An arginine stands among the largely nonpolar helical side chains of this site on a DoxX family protein from Corynebacterium. A 92-residue minibinder lays two helices across the site, the first passing over that arginine.

Target sequence: MKRKTIIRSAVWAQVFGTAGVLHFVKPEVFDDLVPEELPGSRRDWTIGSGVVELGLAGLIGGLTIAATTGKNVSRQRSAQRTLNQVVGPATALFLLGVWPGNIKMAWDYRNKPALAKGIALARVPAQIPMMRSVARLGLDRSHGDVRVHD

Starting binder: NPEEDELIMLIFSLSTIAAYFLAKELEEEAEEIEEKEEEKLEEEEEEEEEKEEKEEEKIAKEVPKIFLVTGILLTKLLLITAKIVKPVAAAQ

Structure prediction before any mutation:
Amino acid sequence: MKRKTIIRSAVWAQVFGTAGVLHFVKPEVFDDLVPEELPGSRRDWTIGSGVVELGLAGLIGGLTIAATTGKNVSRQRSAQRTLNQVVGPATALFLLGVWPGNIKMAWDYRNKPALAKGIALARVPAQIPMMRSVARLGLDRSHGDVRVHD
Amino acid sequence: NPEEDELIMLIFSLSTIAAYFLAKELEEEAEEIEEKEEEKLEEEEEEEEEKEEKEEEKIAKEVPKIFLVTGILLTKLLLITAKIVKPVAAAQ
């Protein structure tokens, strides 16, 4: 596993870990992001999102450690494959699934002072590069690498 | 407290966006360093298989340090975003 790939995992594990903890410590911060159209209580969605975020943090961190420690190469490669082929896509789907909440925040903040509005608005397009980044978890291959096999 | 909740949300939002850019910068820097190290190993005329094993073992030993350094940088980033957002929110 290359350094750049470990860095990507370390940052995202800590971001999701922080986000997940914050959902439990200050759930009221996130309740207003939940679209009203969704069934159930907003608090249920906030807590459920926190559980998922902590789970993703643990999977990203734990599989990165499993991919880089010990002497069992088969286990290390399996952990890295799981990170890239399962956890990465699942994390991208989670970000896609919460994107409507970012859009709701941008709408709700549309009349706020420039800094608050700007931050809320920036979250909407920022979701795209974030989804691309998490989809590449466990991927050592650089962009633009061309492989020719015959 | 609605004002505090909004402040926390803004700090979290800005720091998350900034964390993405921090990660991107650190990844690019690490890639450049690894490319230079690979060129050095090739000049040393070592067996290709032995070179890969040495590089992987070296990187594996760095994993705890990478988590620690990225954690320190993310914490500094969070404090910077709080300093940016807190005075403006209070003024409004």

All structures, and the effect of every change on binding, are computed rather than measured. Changed residues always belong to the binder, and the residues they touch belong to the target.

## Mutant 1

Ile8Leu, Ser13Thr, Glu31Gln and Val63Leu come together. Ile8 touches Leu22, Lys26 and Val29, Ser13 hydrogen-bonds to Arg123, Glu31 pairs with Lys4, and Val63 meets Ile6 and Thr68. The changes leave predicted binding about unchanged, so the starting binder remains the current lead. Thr13 trades its hydrogen bond for contact with Met105 and Ile119, while Gln31 hydrogen-bonds to Lys4. Gains and losses may cancel.

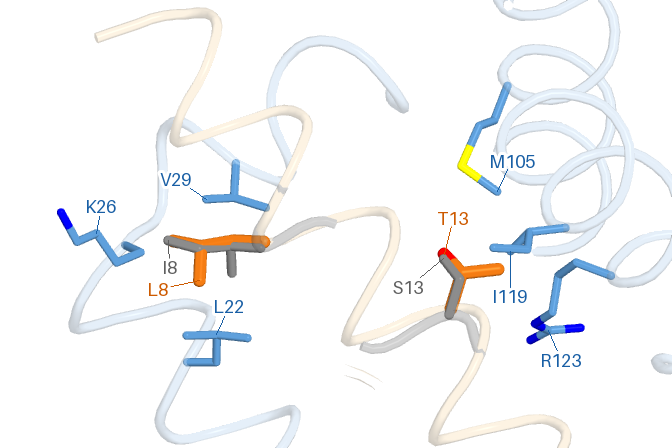
Ser13Thr and Ile8Leu near target Arg123 and Val29, with old side chains gray, new ones orange and target residues blue. Each close-up shows one of several predicted models, with close polar atoms joined by dashes; a bond that most other predictions lack is treated as absent in the text.

## Mutant 2

Ser13Glu, Leu14Met, Tyr20Glu and Glu27Asp alter residues touching Arg123, Ile119, Met130 and Arg8, respectively. Predicted consequence: greatly weakened binding. No reliable pose emerges, so the cause is uncertain. A charge at 20 may suit nonpolar Pro129 and Met130 poorly, and the shorter Asp27 may miss Arg8.

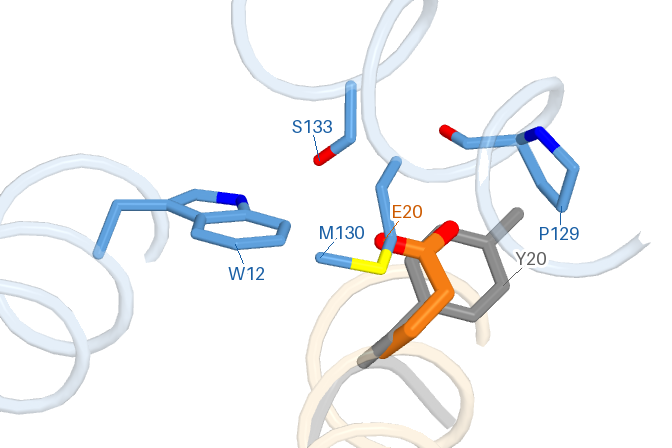
Tyr20Glu beside target Pro129, Met130 and Ser133.

## Mutant 3

The changes are Phe12His, Ala23Met, Glu46Ile and Ile59Ala. Phe12 rests against Ala19, Leu22 and Phe30, Ala23 against Val11, and Ile59 against Lys2 and Arg3; loop residue Glu46 has no steady partner. This mutant is predicted to outbind the current lead and replaces it. His12 keeps the same neighbors, Met23 adds Arg8 and Trp12, and binder Glu56 gains a hydrogen bond to the Met1 backbone. These contacts may help, but no change is isolated.

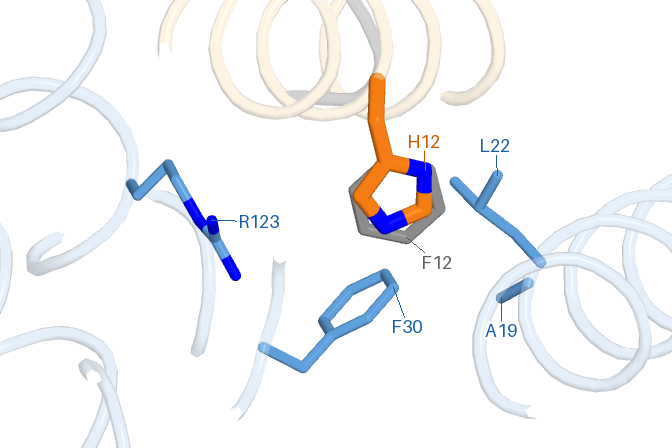
Phe12His beside target Ala19, Leu22 and Phe30.

## Mutant 4

Glu6Ile and Glu31Met replace the salt-bridge partners of Lys112 and Lys4, while Ile66Leu alters a contact with Ile6 and Ile7. Modelled binding is worse than that of the current lead. The new side chains all touch the target, but both bridges vanish and binder Glu56 releases Met1. Together, these polar losses may explain the decline.

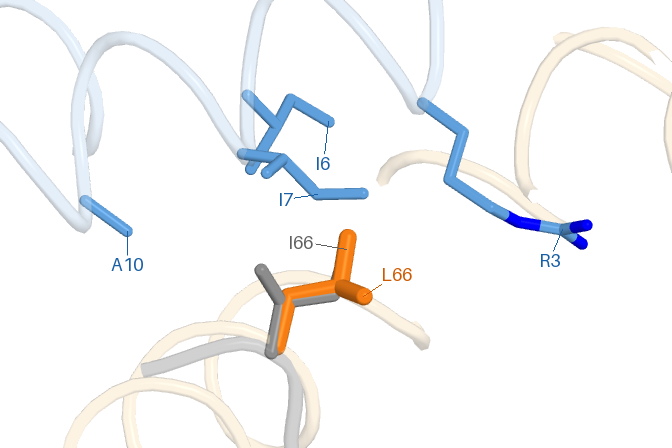
Ile66Leu beside target Arg3, Ile6 and Ile7.

## Mutant 5

Asp5Asn, His12Phe, Ala60Leu and Gln92Ser alter residues touching Glu28, Phe30, Thr68 and Pro113, respectively. The set weakens predicted binding. Ser92 hardly reaches Pro113, while the other three keep their partners, so the contacts offer little explanation.

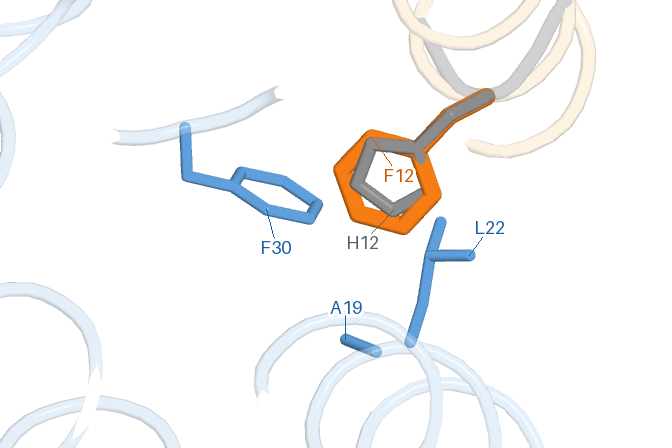
His12Phe beside target Ala19, Leu22 and Phe30.

## Mutant 6

His12Phe now joins Met23Gly, Ala59Thr and Pro87Ala. His12 meets Phe30, Met23 spans Arg8, Val11 and Trp12, Ala59 touches Arg3, and Pro87 has no lasting contact. Computed consequence: roughly preserved binding, and the current lead stays. Gly23 gives up most of that packing, but binder Ile17, Tyr20 and Glu27 regain contacts, perhaps compensating. Neither His12 nor Met23 appears essential.

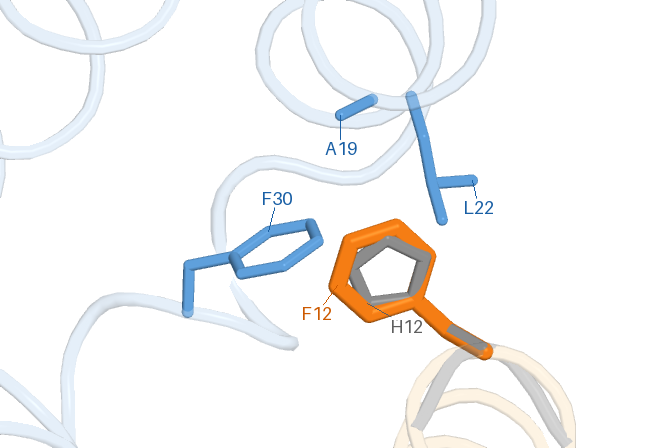
His12Phe with target Ala19, Leu22 and Phe30.

## Mutant 7

Leu14Ile, Tyr20Phe, Met23Ala and Ala59Glu alter neighbors of Ile119, Pro129, Trp12 and Arg3, respectively. This binder is predicted to underperform the current lead. Ile14 and Phe20 keep their partners, but Ala23 reaches only Val11. Glu59 takes over the Met1 backbone from binder Glu56, a rearrangement that may be unfavorable.

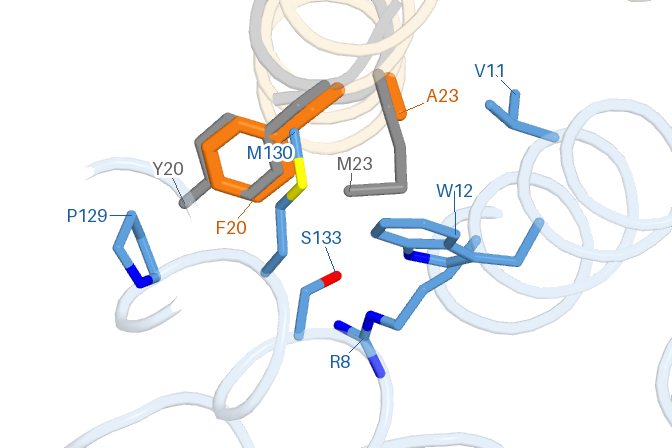
Tyr20Phe and Met23Ala near target Val11, Trp12 and Met130.

## Mutant 8

Ser13Val, Glu27Arg and Glu56Met replace the polar partners of Arg123, Arg8 and the Met1 backbone. Expected binding is far worse than that of the current lead. The binder cannot be placed with confidence. Repulsion between binder Arg27 and target Lys4 and Arg8 is one plausible cause.

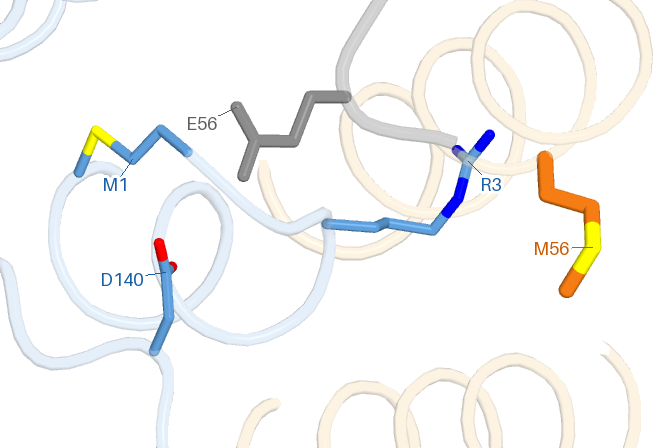
Glu56Met, laid onto the current lead's pose, near target Met1, Arg3 and Asp140.

## Mutant 9

Lys51Arg, Glu55Ile and Thr81Val change second-helix residues that lack steady target contacts. They strengthen predicted binding, and all are carried forward in the current lead. The new side chains also stay off the target, but binder Glu52 gains a salt bridge with Lys2, and Glu34 and Ala59 add packing against Arg3 and Lys2. The benefit is probably indirect, perhaps through how the helix sits.

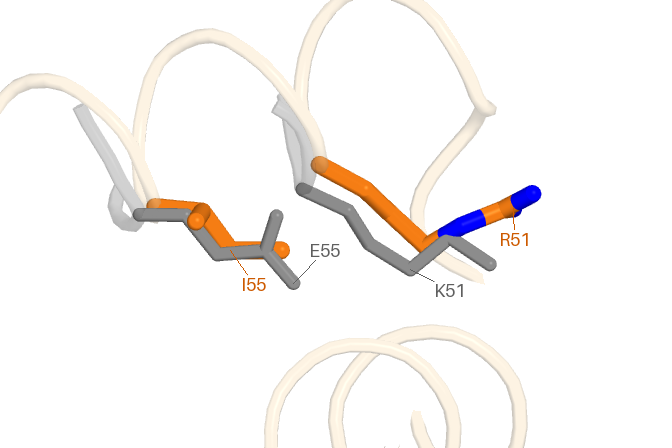
Lys51Arg and Glu55Ile, with no target residue close enough to draw.

## Mutant 10

Met23Pro and Ala59Val alter residues touching Trp12 and Lys2, among others, while Ile46Leu lies in the loop without a partner. Predicted consequence: weakened binding. Pro23 keeps only Val11, Val59 keeps only Arg3, and binder Glu52 loses its bridge to Lys2. Proline, which cannot donate a backbone hydrogen bond, may also distort the first helix.

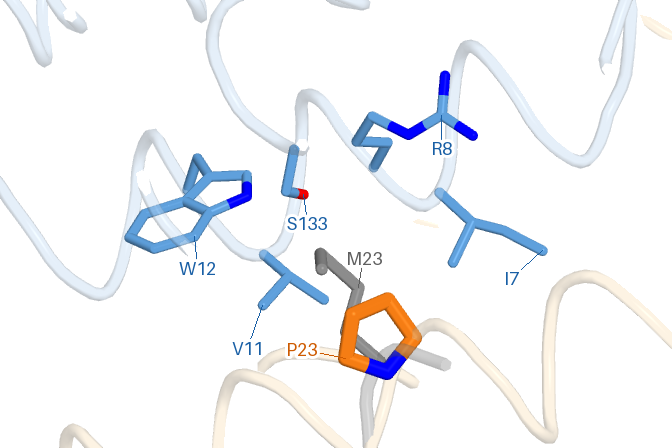
Met23Pro beside target Arg8, Val11 and Trp12.

## Mutant 11

The changes are Asp5Met, Ile17Asp and Phe67Tyr. Asp5 touches Glu28 and Val29, Ile17 lies against Ala122 and Arg123, and Phe67 against Ala10 and Thr64. The mutant is predicted to fall far short of the current lead. Asp17 forms a salt bridge with Arg123, and Tyr67 adds Ile65. Burying a carboxylate or a hydroxyl in these spots may cost more than the new contacts return.

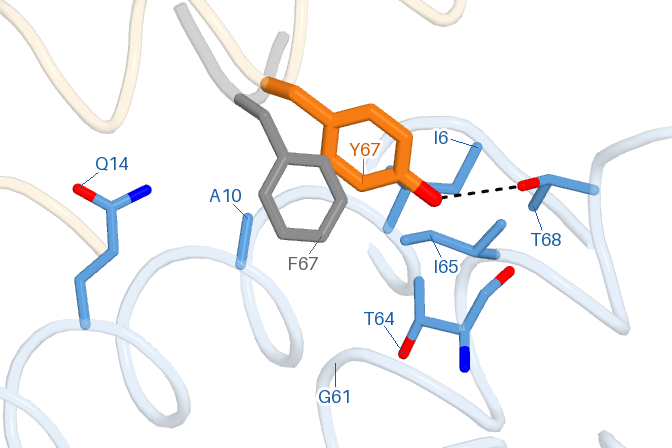
Phe67Tyr beside target Ala10, Thr64 and Ile65.

## Mutant 12

Ser13Gln, Ala19Met and Met23Glu alter the hydrogen-bond partner of Arg123, a residue grazing Val11 and Val15, and a neighbor of Trp12. Computed binding is on par with that of the current lead, which stays. Gln13 hydrogen-bonds to Asn102 and Arg123, and Met19 settles against both valines, possibly offsetting the Trp12 contact that Glu23 loses.

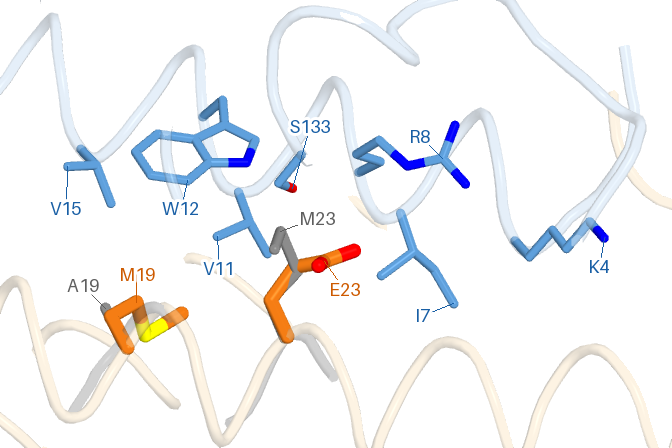
Met23Glu and Ala19Met near target Arg8, Val11 and Val15.

## Mutant 13

Glu6Tyr and Glu62Pro replace the salt-bridge partners of Lys112 and Arg3, while Leu10Val and Ile17Phe alter neighbors of Ile119 and Ala122. Together they sharply weaken modelled binding. Phe17 adds Ala126 and Met130, but both bridges disappear and Val10 loses Tyr109 and Ile119. Those losses, crowding at 17, or proline in the second helix could each contribute.

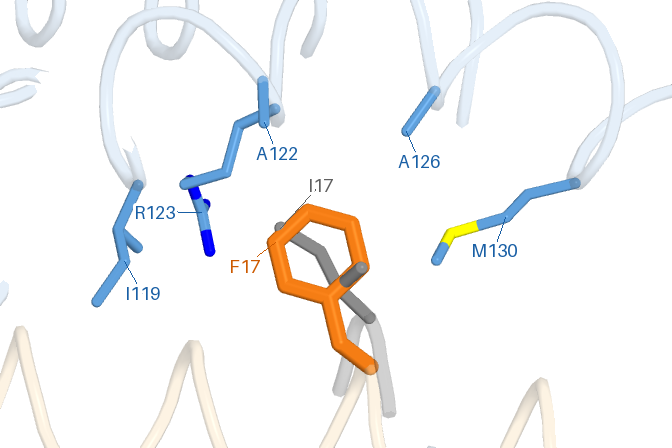
Ile17Phe beside target Ala122, Arg123, Ala126 and Met130.

## Mutant 14

The changes are Glu52Gly, Glu56Asp and Leu74Ile. Glu52 pairs with Lys2 and Arg141, Glu56 holds the Met1 backbone, and Leu74 touches Val11 and Gln14. Expected consequence: largely preserved binding, with no change of lead. Asp56 keeps the hydrogen bond and picks up Lys2, which may cover for the bridges lost at 52.

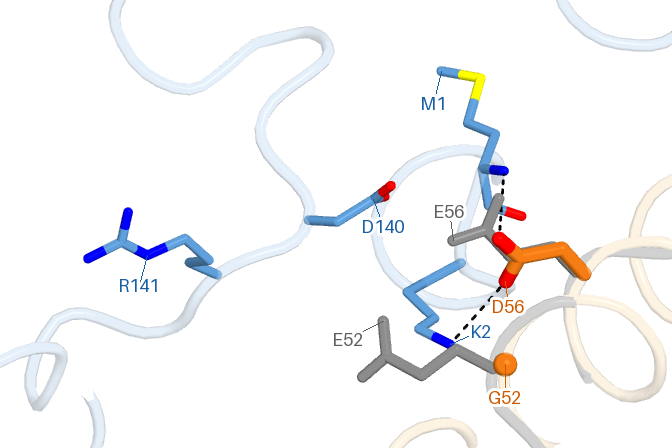
Glu56Asp and Glu52Gly near target Met1, Lys2 and Arg141.

## Mutant 15

Glu6Val, Leu26Asn and Lys58Leu alter residues that pair with Lys112, touch Ile7 and graze Arg3, respectively. This binder is predicted to roughly match the current lead and is not kept. Val6 retains only Tyr109, Asn26 still meets Ile7, and binder Glu37 gains a bridge to Arg3. The Lys112 bridge seems dispensable here.

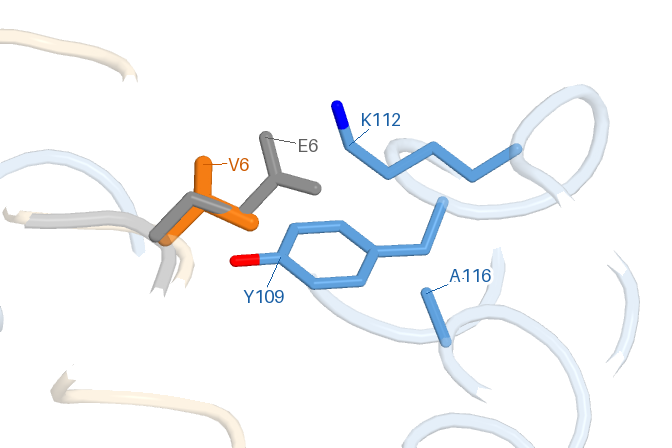
Glu6Val beside target Tyr109 and Lys112.

## Mutant 16

Met23Ala, at the Trp12 contact, joins Ala60Ser, Val63Asn and Phe67Tyr, whose original side chains cover Ile6, Ala10, Thr64 and Thr68. Predicted binding is far worse than that of the current lead. Ala23 keeps only Val11, and Ser60, Asn63 and Tyr67 have no steady contacts. Added polarity probably loosens this stretch of helix from a mostly nonpolar surface.

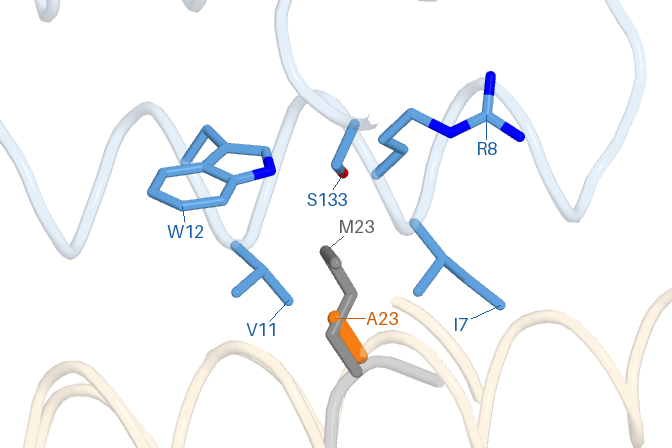
Met23Ala beside target Arg8, Val11 and Trp12.

## Mutant 17

Asp5Asn, Glu6Asp, Thr16Val and Ile33Glu alter residues touching Glu28, Lys112, Met130 and, faintly, Arg3. They leave computed binding essentially unchanged, and the current lead stays. Asp6 keeps the salt bridge and hydrogen-bonds to Tyr109, while Asn5 and Val16 keep their neighbors, probably because their shapes change little.

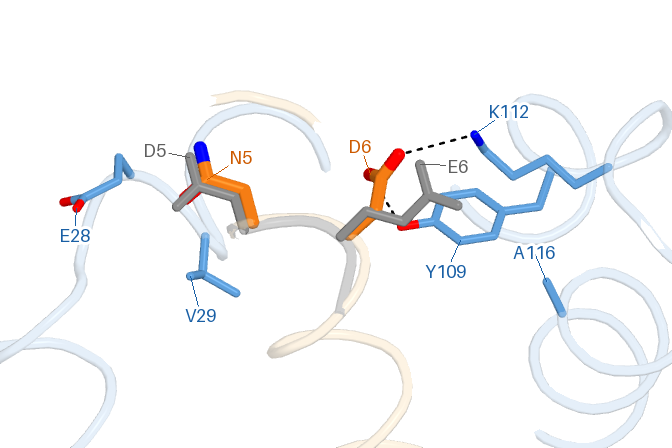
Glu6Asp and Asp5Asn near target Glu28, Tyr109 and Lys112.

## What the target wants

The best design is mutant 9, predicted to bind far better than the start. It carries Phe12His, Ala23Met, Glu46Ile, Lys51Arg, Glu55Ile, Ile59Ala and Thr81Val.

Final binder: NPEEDELIMLIHSLSTIAAYFLMKELEEEAEEIEEKEEEKLEEEEIEEEEREEKIEEKAAKEVPKIFLVTGILLTKLLLIVAKIVKPVAAAQ

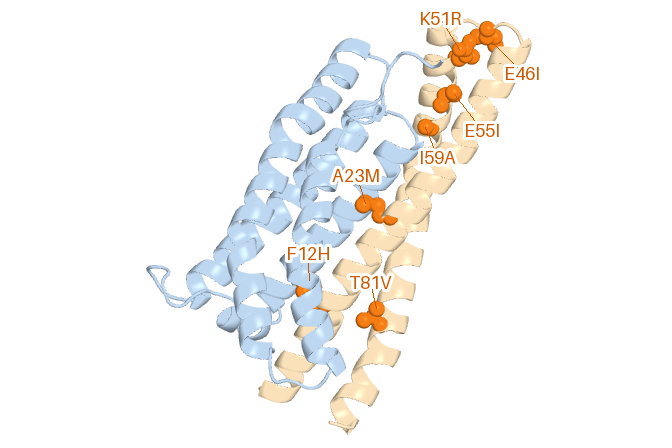
The final complex, with the target pale blue, the binder pale orange and side chains that differ from the start as orange spheres.

Because changes come in groups, preferences at single positions are inferences. The predictions favor a nonpolar face on both binder helices. Met9, Leu10, Ile17 and Tyr20 cover target Phe30, Ile119, Ala122 and Met130, while Ala60, Val63, Ile66 and Phe67 cover the patch around target Ile6, Ala10 and Thr68.

Near the target's basic N-terminus, they favor binder acids: Glu27 for Arg8, Glu34 and Glu62 for Arg3, an acid at 52 or 56 for Lys2, and one at 56 for the Met1 backbone. Beside target Arg123, binder position 13 accepts neutral polar serine, threonine or glutamine. Position 12 accepts histidine or phenylalanine, and 23 tolerates several sizes.

The predictions disfavor combinations that put acids at binder positions 13, 17 or 20, reverse the charge at 27, add polar groups across 60, 63 and 67, or introduce proline into the contacting helices.